The target is a PilZ domain-containing protein from Gammaproteobacteria.

Target sequence: MEGVSSKLKSWWQQKNTTKSEPVQTVSEEVMHLFRLRREHRLLQARFSGVEDVFQSLLLEVDLEQNRLLLDEPFPHRFPVQSWVGRRIKVSTSEGGLATRFESRVCDLVQLDQASALVLEMPRDIMAAQRRHHFRVIVNRRMPVDAVVRLPGQGNLAATVLDLSASGIRLSIPGAFSVLEEDAKLCLRLGAESPMVSLLSVRNLMPSTQEDDYTEVGAMMSGLNSSQLKTIERFLVRMQRAQRQQELEAGLA

Starting minibinder, 68 residues: SSEIVQELVNEQGGEPVPVAFLQQFEDPTLEDIELVLEFLVIHSTDPRIRRAAERALRDVRAEIRRRQ

The predicted pose of the binder on its target:
Amino acid sequence: MEGVSSKLKSWWQQKNTTKSEPVQTVSEEVMHLFRLRREHRLLQARFSGVEDVFQSLLLEVDLEQNRLLLDEPFPHRFPVQSWVGRRIKVSTSEGGLATRFESRVCDLVQLDQASALVLEMPRDIMAAQRRHHFRVIVNRRMPVDAVVRLPGQGNLAATVLDLSASGIRLSIPGAFSVLEEDAKLCLRLGAESPMVSLLSVRNLMPSTQEDDYTEVGAMMSGLNSSQLKTIERFLVRMQRAQRQQELEAGLA
Amino acid sequence: SSEIVQELVNEQGGEPVPVAFLQQFEDPTLEDIELVLEFLVIHSTDPRIRRAAERALRDVRAEIRRRQ
């Protein structure tokens, strides 16, 4: 039977042919929506007739039905049914790629543990140019463990500063101003099985937190579909945990 | 390098998570194996796995030095 090596080769071939759903003829504006979903960006939502600001996540972009799914607005101060029919303004809530759009809530759907809002596909999506990852604060209940191999430097214990579906930012010991692109990462998300990713280093910055440390921004590649789903599930769990902590601290 | 992988399986008492981890590589270099072993030494919560990884890591590092 085919071993793990054959699975890695198959994944690499599929990735190089760009056969994933974003390969289709989608507009630049729709591509920004896919990025928001993929990166699990925390969103602010404002509804017509309501002064409060709510938080949400983009759960799905449905090109066939020309609709979006957003997570139930948080905090849960109103019956979820009360959102149907309202206009909604959506924006990203913190740094990184700034995206804004307007739509209308046209329906509800039930997902395993929560309700979701169905939105009409927005026609005008304003987005900043730079690609950024939302910051994932590492929680001691949801540890993220990492070791990075840098060419010529060996294996270094790394601290994960933030994580998205395709990108990672790390703090590593040492002062580096240039790194080659052939780095590797061993990563474990919580209690999941560890995975190995190739790293394409995108930027290096001296750490502002610790002398003789470097913050590394990199793209991850070489992961199979199961590993990517593991990252996605972990990011959703972290976003939900972060919203709950903010609610507790912010006096719901 | 299949010999090293099999030795790691034997040392770990057959735990499937570390084996699946190593099986991600089609033809791992000694440096790839070193990376995985060091991850297990640093981050494994199971003392049996850590001790097995430490032993294997010494062997892998000795082999790397010998080839230099």

The site lies mostly on β-strands, where the target's nonpolar Val147, Cys186 and Val196 sit among Asp145, Arg149, Asn155, Lys184 and Arg188, with Pro194 on a nearby loop. Residues numbered above 68 always belong to the target, and every swap is in the binder. All structures and outcomes are computed predictions, not measurements.

## Mutant 1: positions 17, 42 and 43

The swaps are valine 17 to glycine, isoleucine 42 to alanine and histidine 43 to asparagine. Val17 makes no lasting contact, Ile42 grazes the target's Val147 and Ala157, and His43 rests on Asp145 while hydrogen-bonding to Ala146 and Arg188. With these swaps in place, the binder is predicted to fall far short of the start, which remains the working design. No reliable pose emerges, so contacts cannot explain the loss.

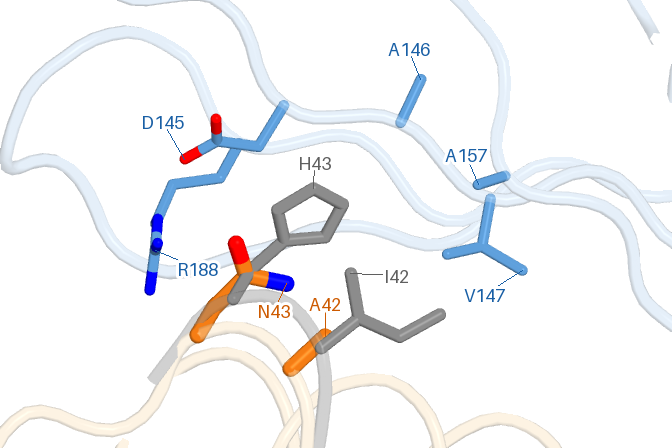
Histidine 43 to asparagine and isoleucine 42 to alanine, overlaid on the earlier pose, with old side chains gray, new ones orange and target residues, including Asp145 and Val147, blue. The close-ups each come from a single predicted structure, whose polar contacts are dashed; the text counts only contacts that most of the models share.

## Mutant 2: positions 38, 39 and 44

This mutant changes glutamate 38 to serine, phenylalanine 39 to valine and serine 44 to glutamine. Glu38 hydrogen-bonds to the target's Asn155, Phe39 covers the patch around Val147 and Cys186, and Ser44 has no steady partner. Given these swaps, the binder is expected to bind worse. Ser38 keeps the hydrogen bond and Gln44 brushes Arg188, but the pose shifts and Val39 misses Asp145 and Pro194. Valine may be too short for the patch.

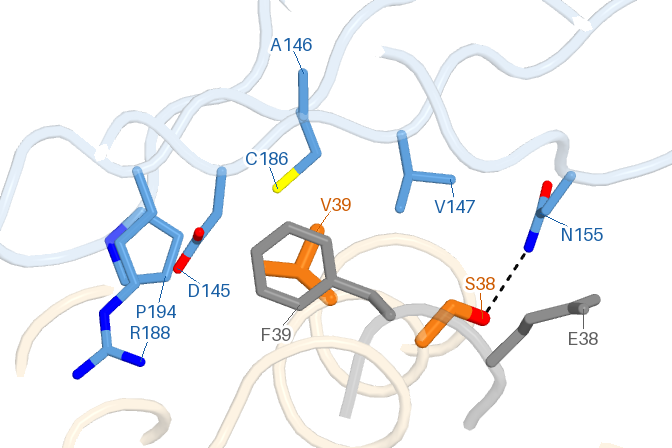
Phenylalanine 39 to valine and glutamate 38 to serine, beside target Val147, Asn155 and Cys186.

## Mutant 3: position 44

The lone swap, serine 44 to glutamate, replaces an unengaged loop residue. Introducing it raises predicted affinity, and this becomes the working design. Glu44 lightly touches the target's Arg188, and a shift in pose sets the binder's Ile42 against Ala157. Attraction between opposite charges is a plausible cause.

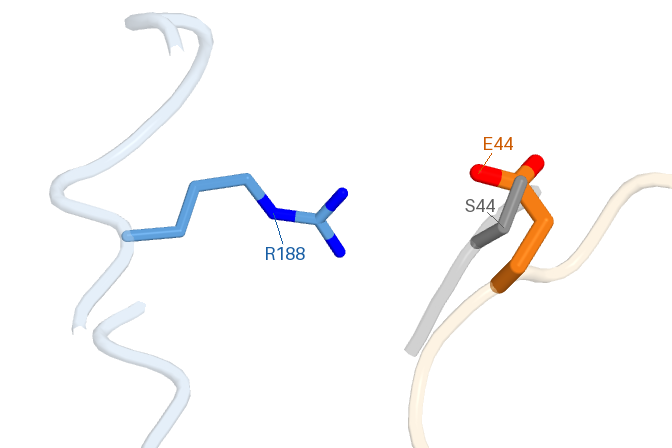
Serine 44 to glutamate, beside target Arg188.

## Mutant 4: positions 21, 31 and 39

The swaps are phenylalanine 21 to leucine, glutamate 31 to glutamine and phenylalanine 39 to methionine. The old residues lie against the target's Pro194, Arg149 and Val147 patch, respectively. The mutant is predicted to outperform the working design, and replaces it. Leu21 disengages, Gln31 adds a hydrogen bond to Arg149, and Met39 covers most of the patch. In the shifted pose, the binder's Ser2 and Glu34 gain hydrogen bonds to Pro194 and Asn155. These bonds may help, though no single swap can be credited.

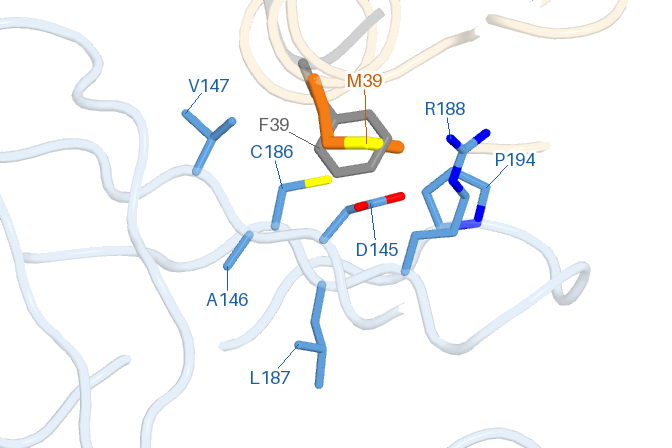
Phenylalanine 39 to methionine, among target Val147, Cys186 and Pro194.

## Mutant 5: position 61

Changing arginine 61 to leucine replaces a residue that only skims the target's Asn155. With this swap, the binder is predicted to bind far worse. Leu61 has no stable contact, the pose moves, and the binder's Ser2 loses its bond to Pro194. The contacts at position 61 hardly explain so large a drop.

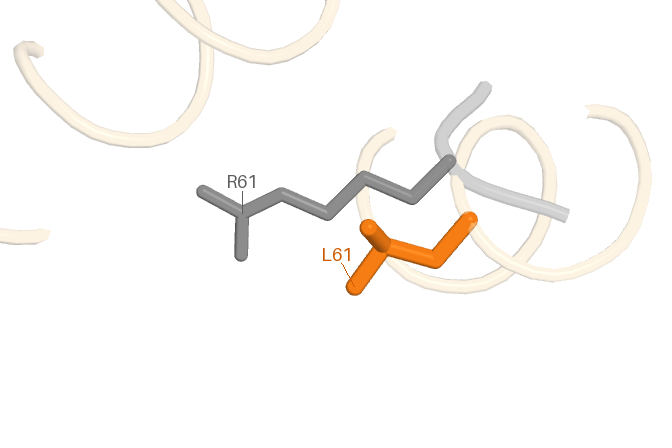
Arginine 61 to leucine, with the old binder overlaid on the new pose and no target residue close enough to draw.

## Mutant 6: positions 28, 38 and 39

The swaps are proline 28 to glycine, glutamate 38 to serine and methionine 39 to phenylalanine. Pro28 has no steady partner, Glu38 bonds to the target's Asn155, and Met39 occupies the Val147 patch. Introducing them raises modelled affinity, and all three are carried forward. Gly28 stays unengaged, Ser38 holds Asn155, Phe39 also reaches Ala146, and the binder's Ile42 settles on Val147. Fuller packing may contribute, but the swaps' effects cannot be separated.

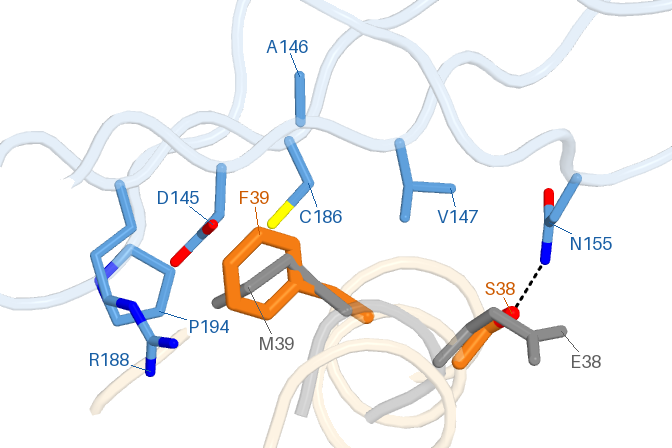
Methionine 39 to phenylalanine and glutamate 38 to serine, near target Ala146, Val147 and Asn155.

## Mutant 7: positions 35, 39 and 43

This mutant changes leucine 35 to tyrosine, phenylalanine 39 to glutamate and histidine 43 to phenylalanine. Leu35 and Phe39 both cover the target's Val147 and Cys186, while His43 bonds to the Ala146 backbone. With these swaps, the binder is predicted to underperform the working design by a wide margin. It cannot be placed with confidence. A charge on nonpolar surface, crowding and a lost hydrogen bond are all possible causes.

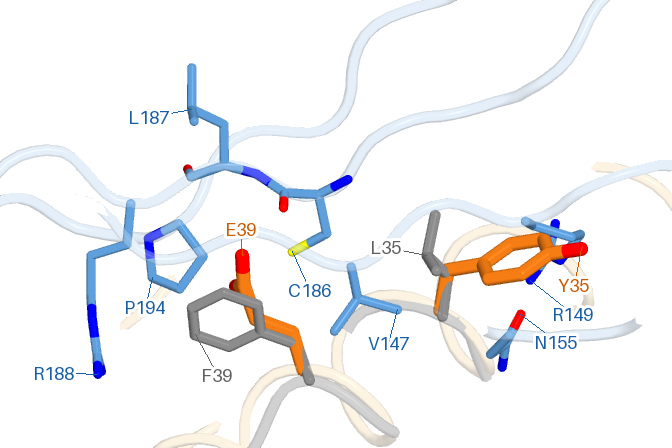
Leucine 35 to tyrosine and phenylalanine 39 to glutamate, overlaid on the earlier pose near target Val147 and Cys186.

## Mutant 8: position 39

Swapping phenylalanine 39 to leucine removes the ring that spans the target from Asp145 to Pro194. The binder is expected to bind about as well as before, and Phe39 stays. Leu39 retains the middle of the patch, while the binder's Val36 picks up Cys186 and Pro194. A sizeable nonpolar side chain seems sufficient, aromatic or not.

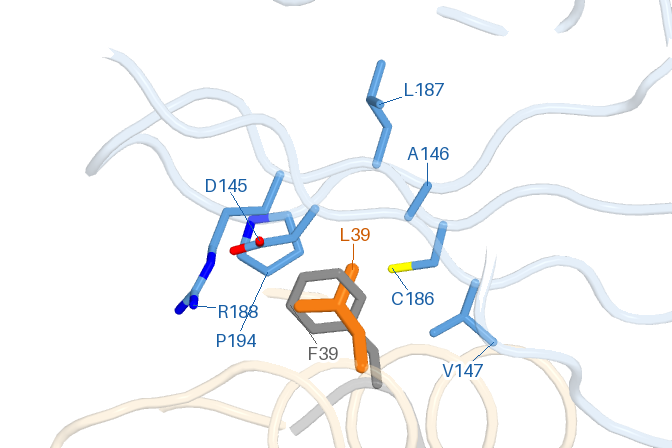
Phenylalanine 39 to leucine, among target Val147, Cys186 and Arg188.

## Mutant 9: positions 17, 31 and 42

The swaps are valine 17 to isoleucine, glutamine 31 to glutamate and isoleucine 42 to valine. Val17 is unengaged, Gln31 bonds through its backbone to the target's Arg149, and Ile42 rests on Val147. Introducing them keeps predicted affinity about level, so the working design stands. Both contacts survive a shift in pose, probably because one needs only backbone and valine resembles isoleucine.

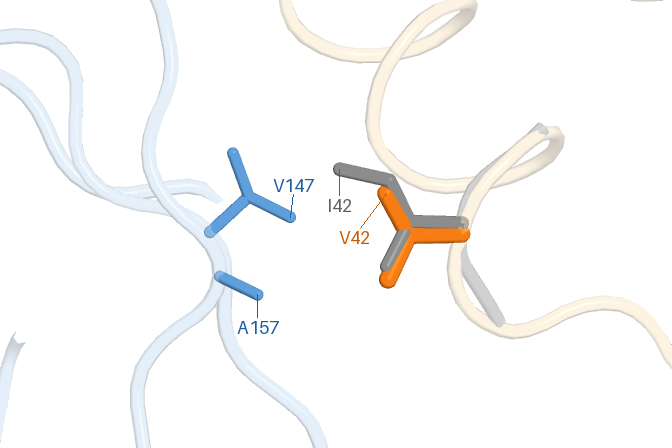
Isoleucine 42 to valine, beside target Val147 and Ala157.

## Mutant 10: positions 31, 34 and 38

This mutant changes glutamine 31 to tyrosine, glutamate 34 to aspartate and serine 38 to asparagine. The target's Arg149 bonds to Gln31's backbone and forms a salt bridge with Glu34, while Asn155 bonds to Glu34 and Ser38. The mutant is predicted to underperform the working design. The hydrogen bonds persist, but Arg149 pairs with the binder's Asp32 instead, suggesting that Asp34 is too short.

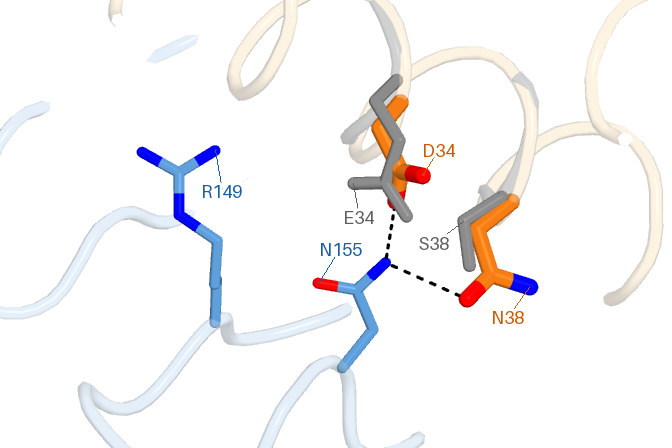
Glutamate 34 to aspartate and serine 38 to asparagine, beside target Arg149 and Asn155.

## Mutant 11: position 34

Swapping glutamate 34 to tryptophan replaces the partner shared by the target's Arg149 and Asn155. Given this swap, the binder is expected to bind worse. The pose shifts and Trp34 lies against Gly154 and Asn155, packing that apparently cannot repay the lost salt bridge and hydrogen bond.

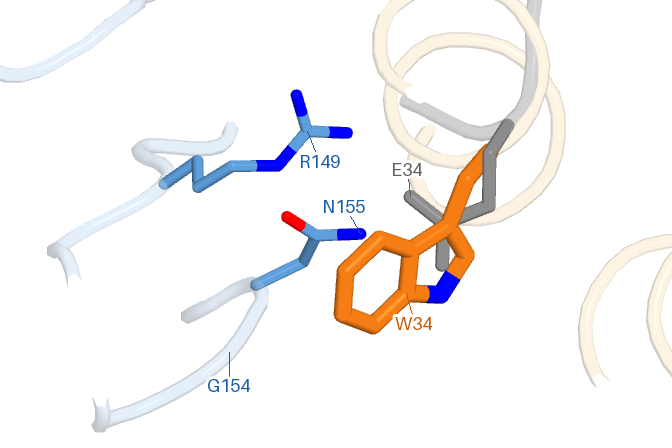
Glutamate 34 to tryptophan, near target Arg149, Gly154 and Asn155.

## Mutant 12: position 42

The swap is isoleucine 42 to lysine, where the binder meets the target's Val147. Introducing it sharply lowers computed affinity. Lys42 lies on Ala157 instead, and the binder loses both His43's bond to Ala146 and Glu44's salt bridge with Arg188. A long, charged side chain probably unsettles this end of the helix.

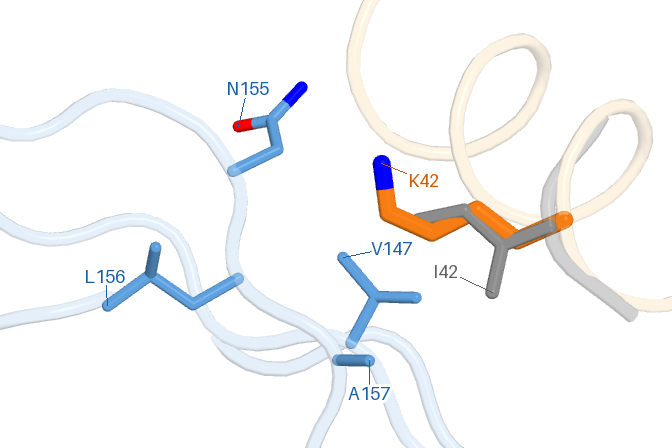
Isoleucine 42 to lysine, near target Val147 and Ala157.

## Mutant 13: positions 34, 36 and 42

The swaps are glutamate 34 to asparagine, valine 36 to isoleucine and isoleucine 42 to leucine. Glu34 holds the target's Arg149 and Asn155, Val36 grazes Cys186 and Val196, and Ile42 meets Val147. With these in place, the binder is predicted to trail far behind the working design. Ile36 reaches Val196, but Asn34 merely brushes Asn155, Leu42 moves to Ala157, and His43 loses its bond to Ala146. The missing polar bonds may outweigh the new packing.

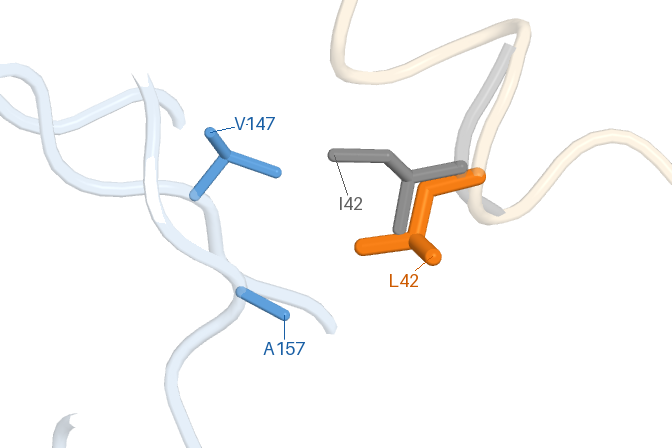
Isoleucine 42 to leucine, beside target Val147 and Ala157.

## Mutant 14: positions 31, 32 and 42

This mutant changes glutamine 31 to tryptophan, aspartate 32 to valine and isoleucine 42 to methionine. The old residues engage the target's Arg149, Lys184 and Val147, respectively. So altered, the binder is predicted to bind worse. Trp31 leans on Arg149, Val32 meets Val196, and Met42 spreads across Val147, Asn155 and Ala157. Losing Asp32's salt bridge with Lys184 is one plausible cost.

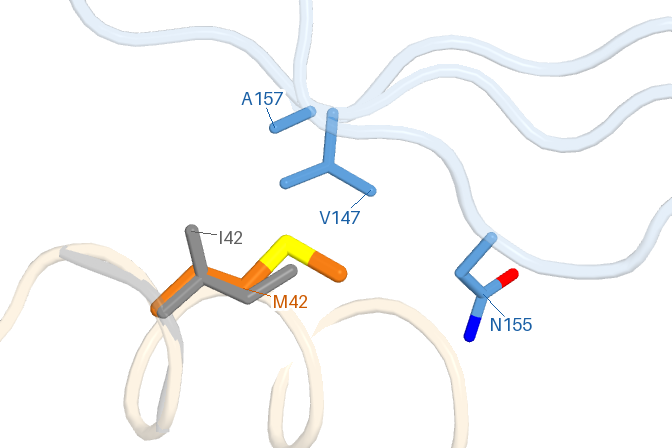
Isoleucine 42 to methionine near target Val147, Asn155 and Ala157, with the old binder overlaid on the new pose.

## Mutant 15: position 34

Swapping glutamate 34 to lysine reverses the charge facing the target's Arg149 and Asn155. Introducing it greatly lowers predicted affinity. Lys34 scarcely reaches Asn155, and Arg149 turns to the binder's Asp32. Repulsion between like charges probably compounds the lost bonds.

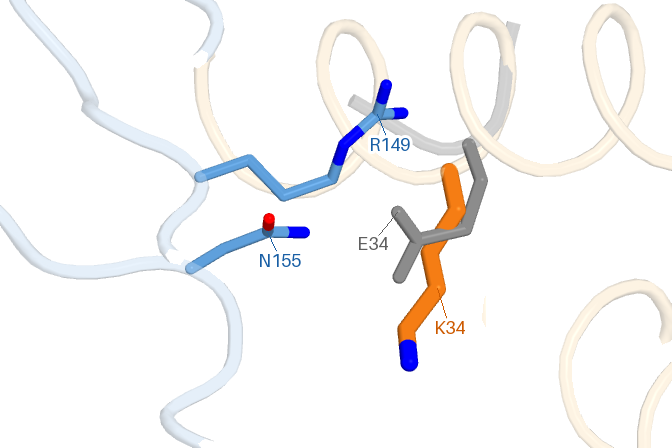
Glutamate 34 to lysine, beside target Arg149 and Asn155.

## Mutant 16: positions 12, 31 and 42

The swaps are glutamine 12 to aspartate, glutamine 31 to glutamate and isoleucine 42 to valine. Gln12 has no lasting contact, Gln31's backbone bonds to the target's Arg149, and Ile42 touches Val147. The mutant is predicted to roughly match the working design, which is retained. The new residues keep the same contacts, again suggesting that Glu31 and Val42 are tolerated.

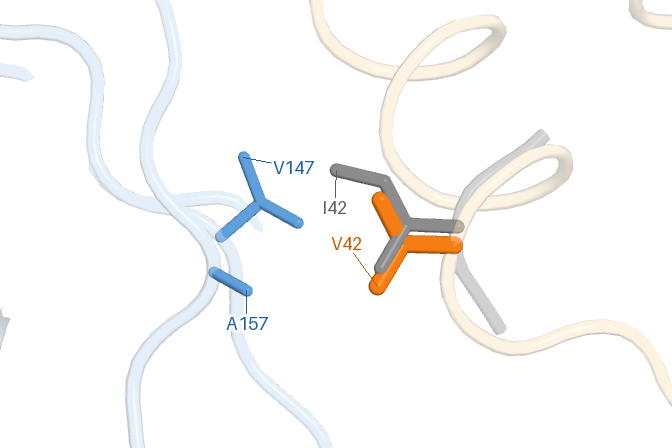
Isoleucine 42 to valine, with target Val147 and Ala157.

## What the target wants

The best design is mutant 6, predicted to bind far better than the start. It carries Leu21, Gly28, Gln31, Ser38 and Glu44.

Final sequence: SSEIVQELVNEQGGEPVPVALLQQFEDGTLQDIELVLSFLVIHETDPRIRRAAERALRDVRAEIRRRQ

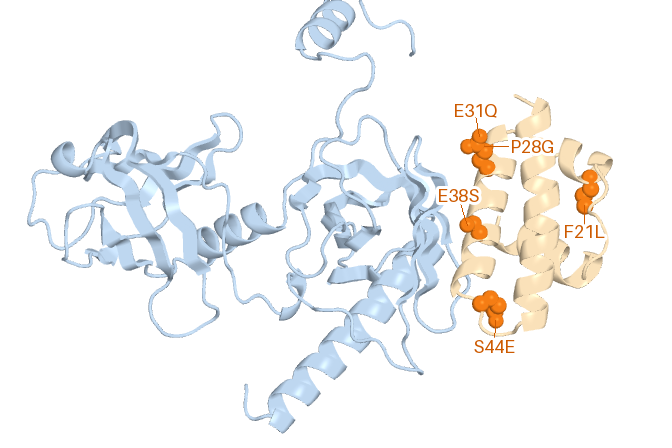
The final complex, with the target pale blue, the binder pale orange and side chains that differ from the start as orange spheres.

The predictions favor an interface carried by the binder's third helix, with a nonpolar center over the target's Val147 and Cys186. That center comprises Leu35, a sizeable hydrophobic residue at 39 (phenylalanine, leucine or perhaps methionine), and β-branched isoleucine or valine at 42. Around it, binder acids meet target bases: Asp32 with Lys184, Glu34 with Arg149 and Glu44 with Arg188. Ser38 and His43 add hydrogen bonds to Asn155 and the Ala146 backbone.

The predictions disfavor replacing Glu34, especially with lysine, placing lysine at 42 and, for unclear reasons, exchanging Arg61 for leucine. Small or charged residues at 39 and the loss of Asp32 or His43 also look unfavorable, although those swaps appear only alongside others.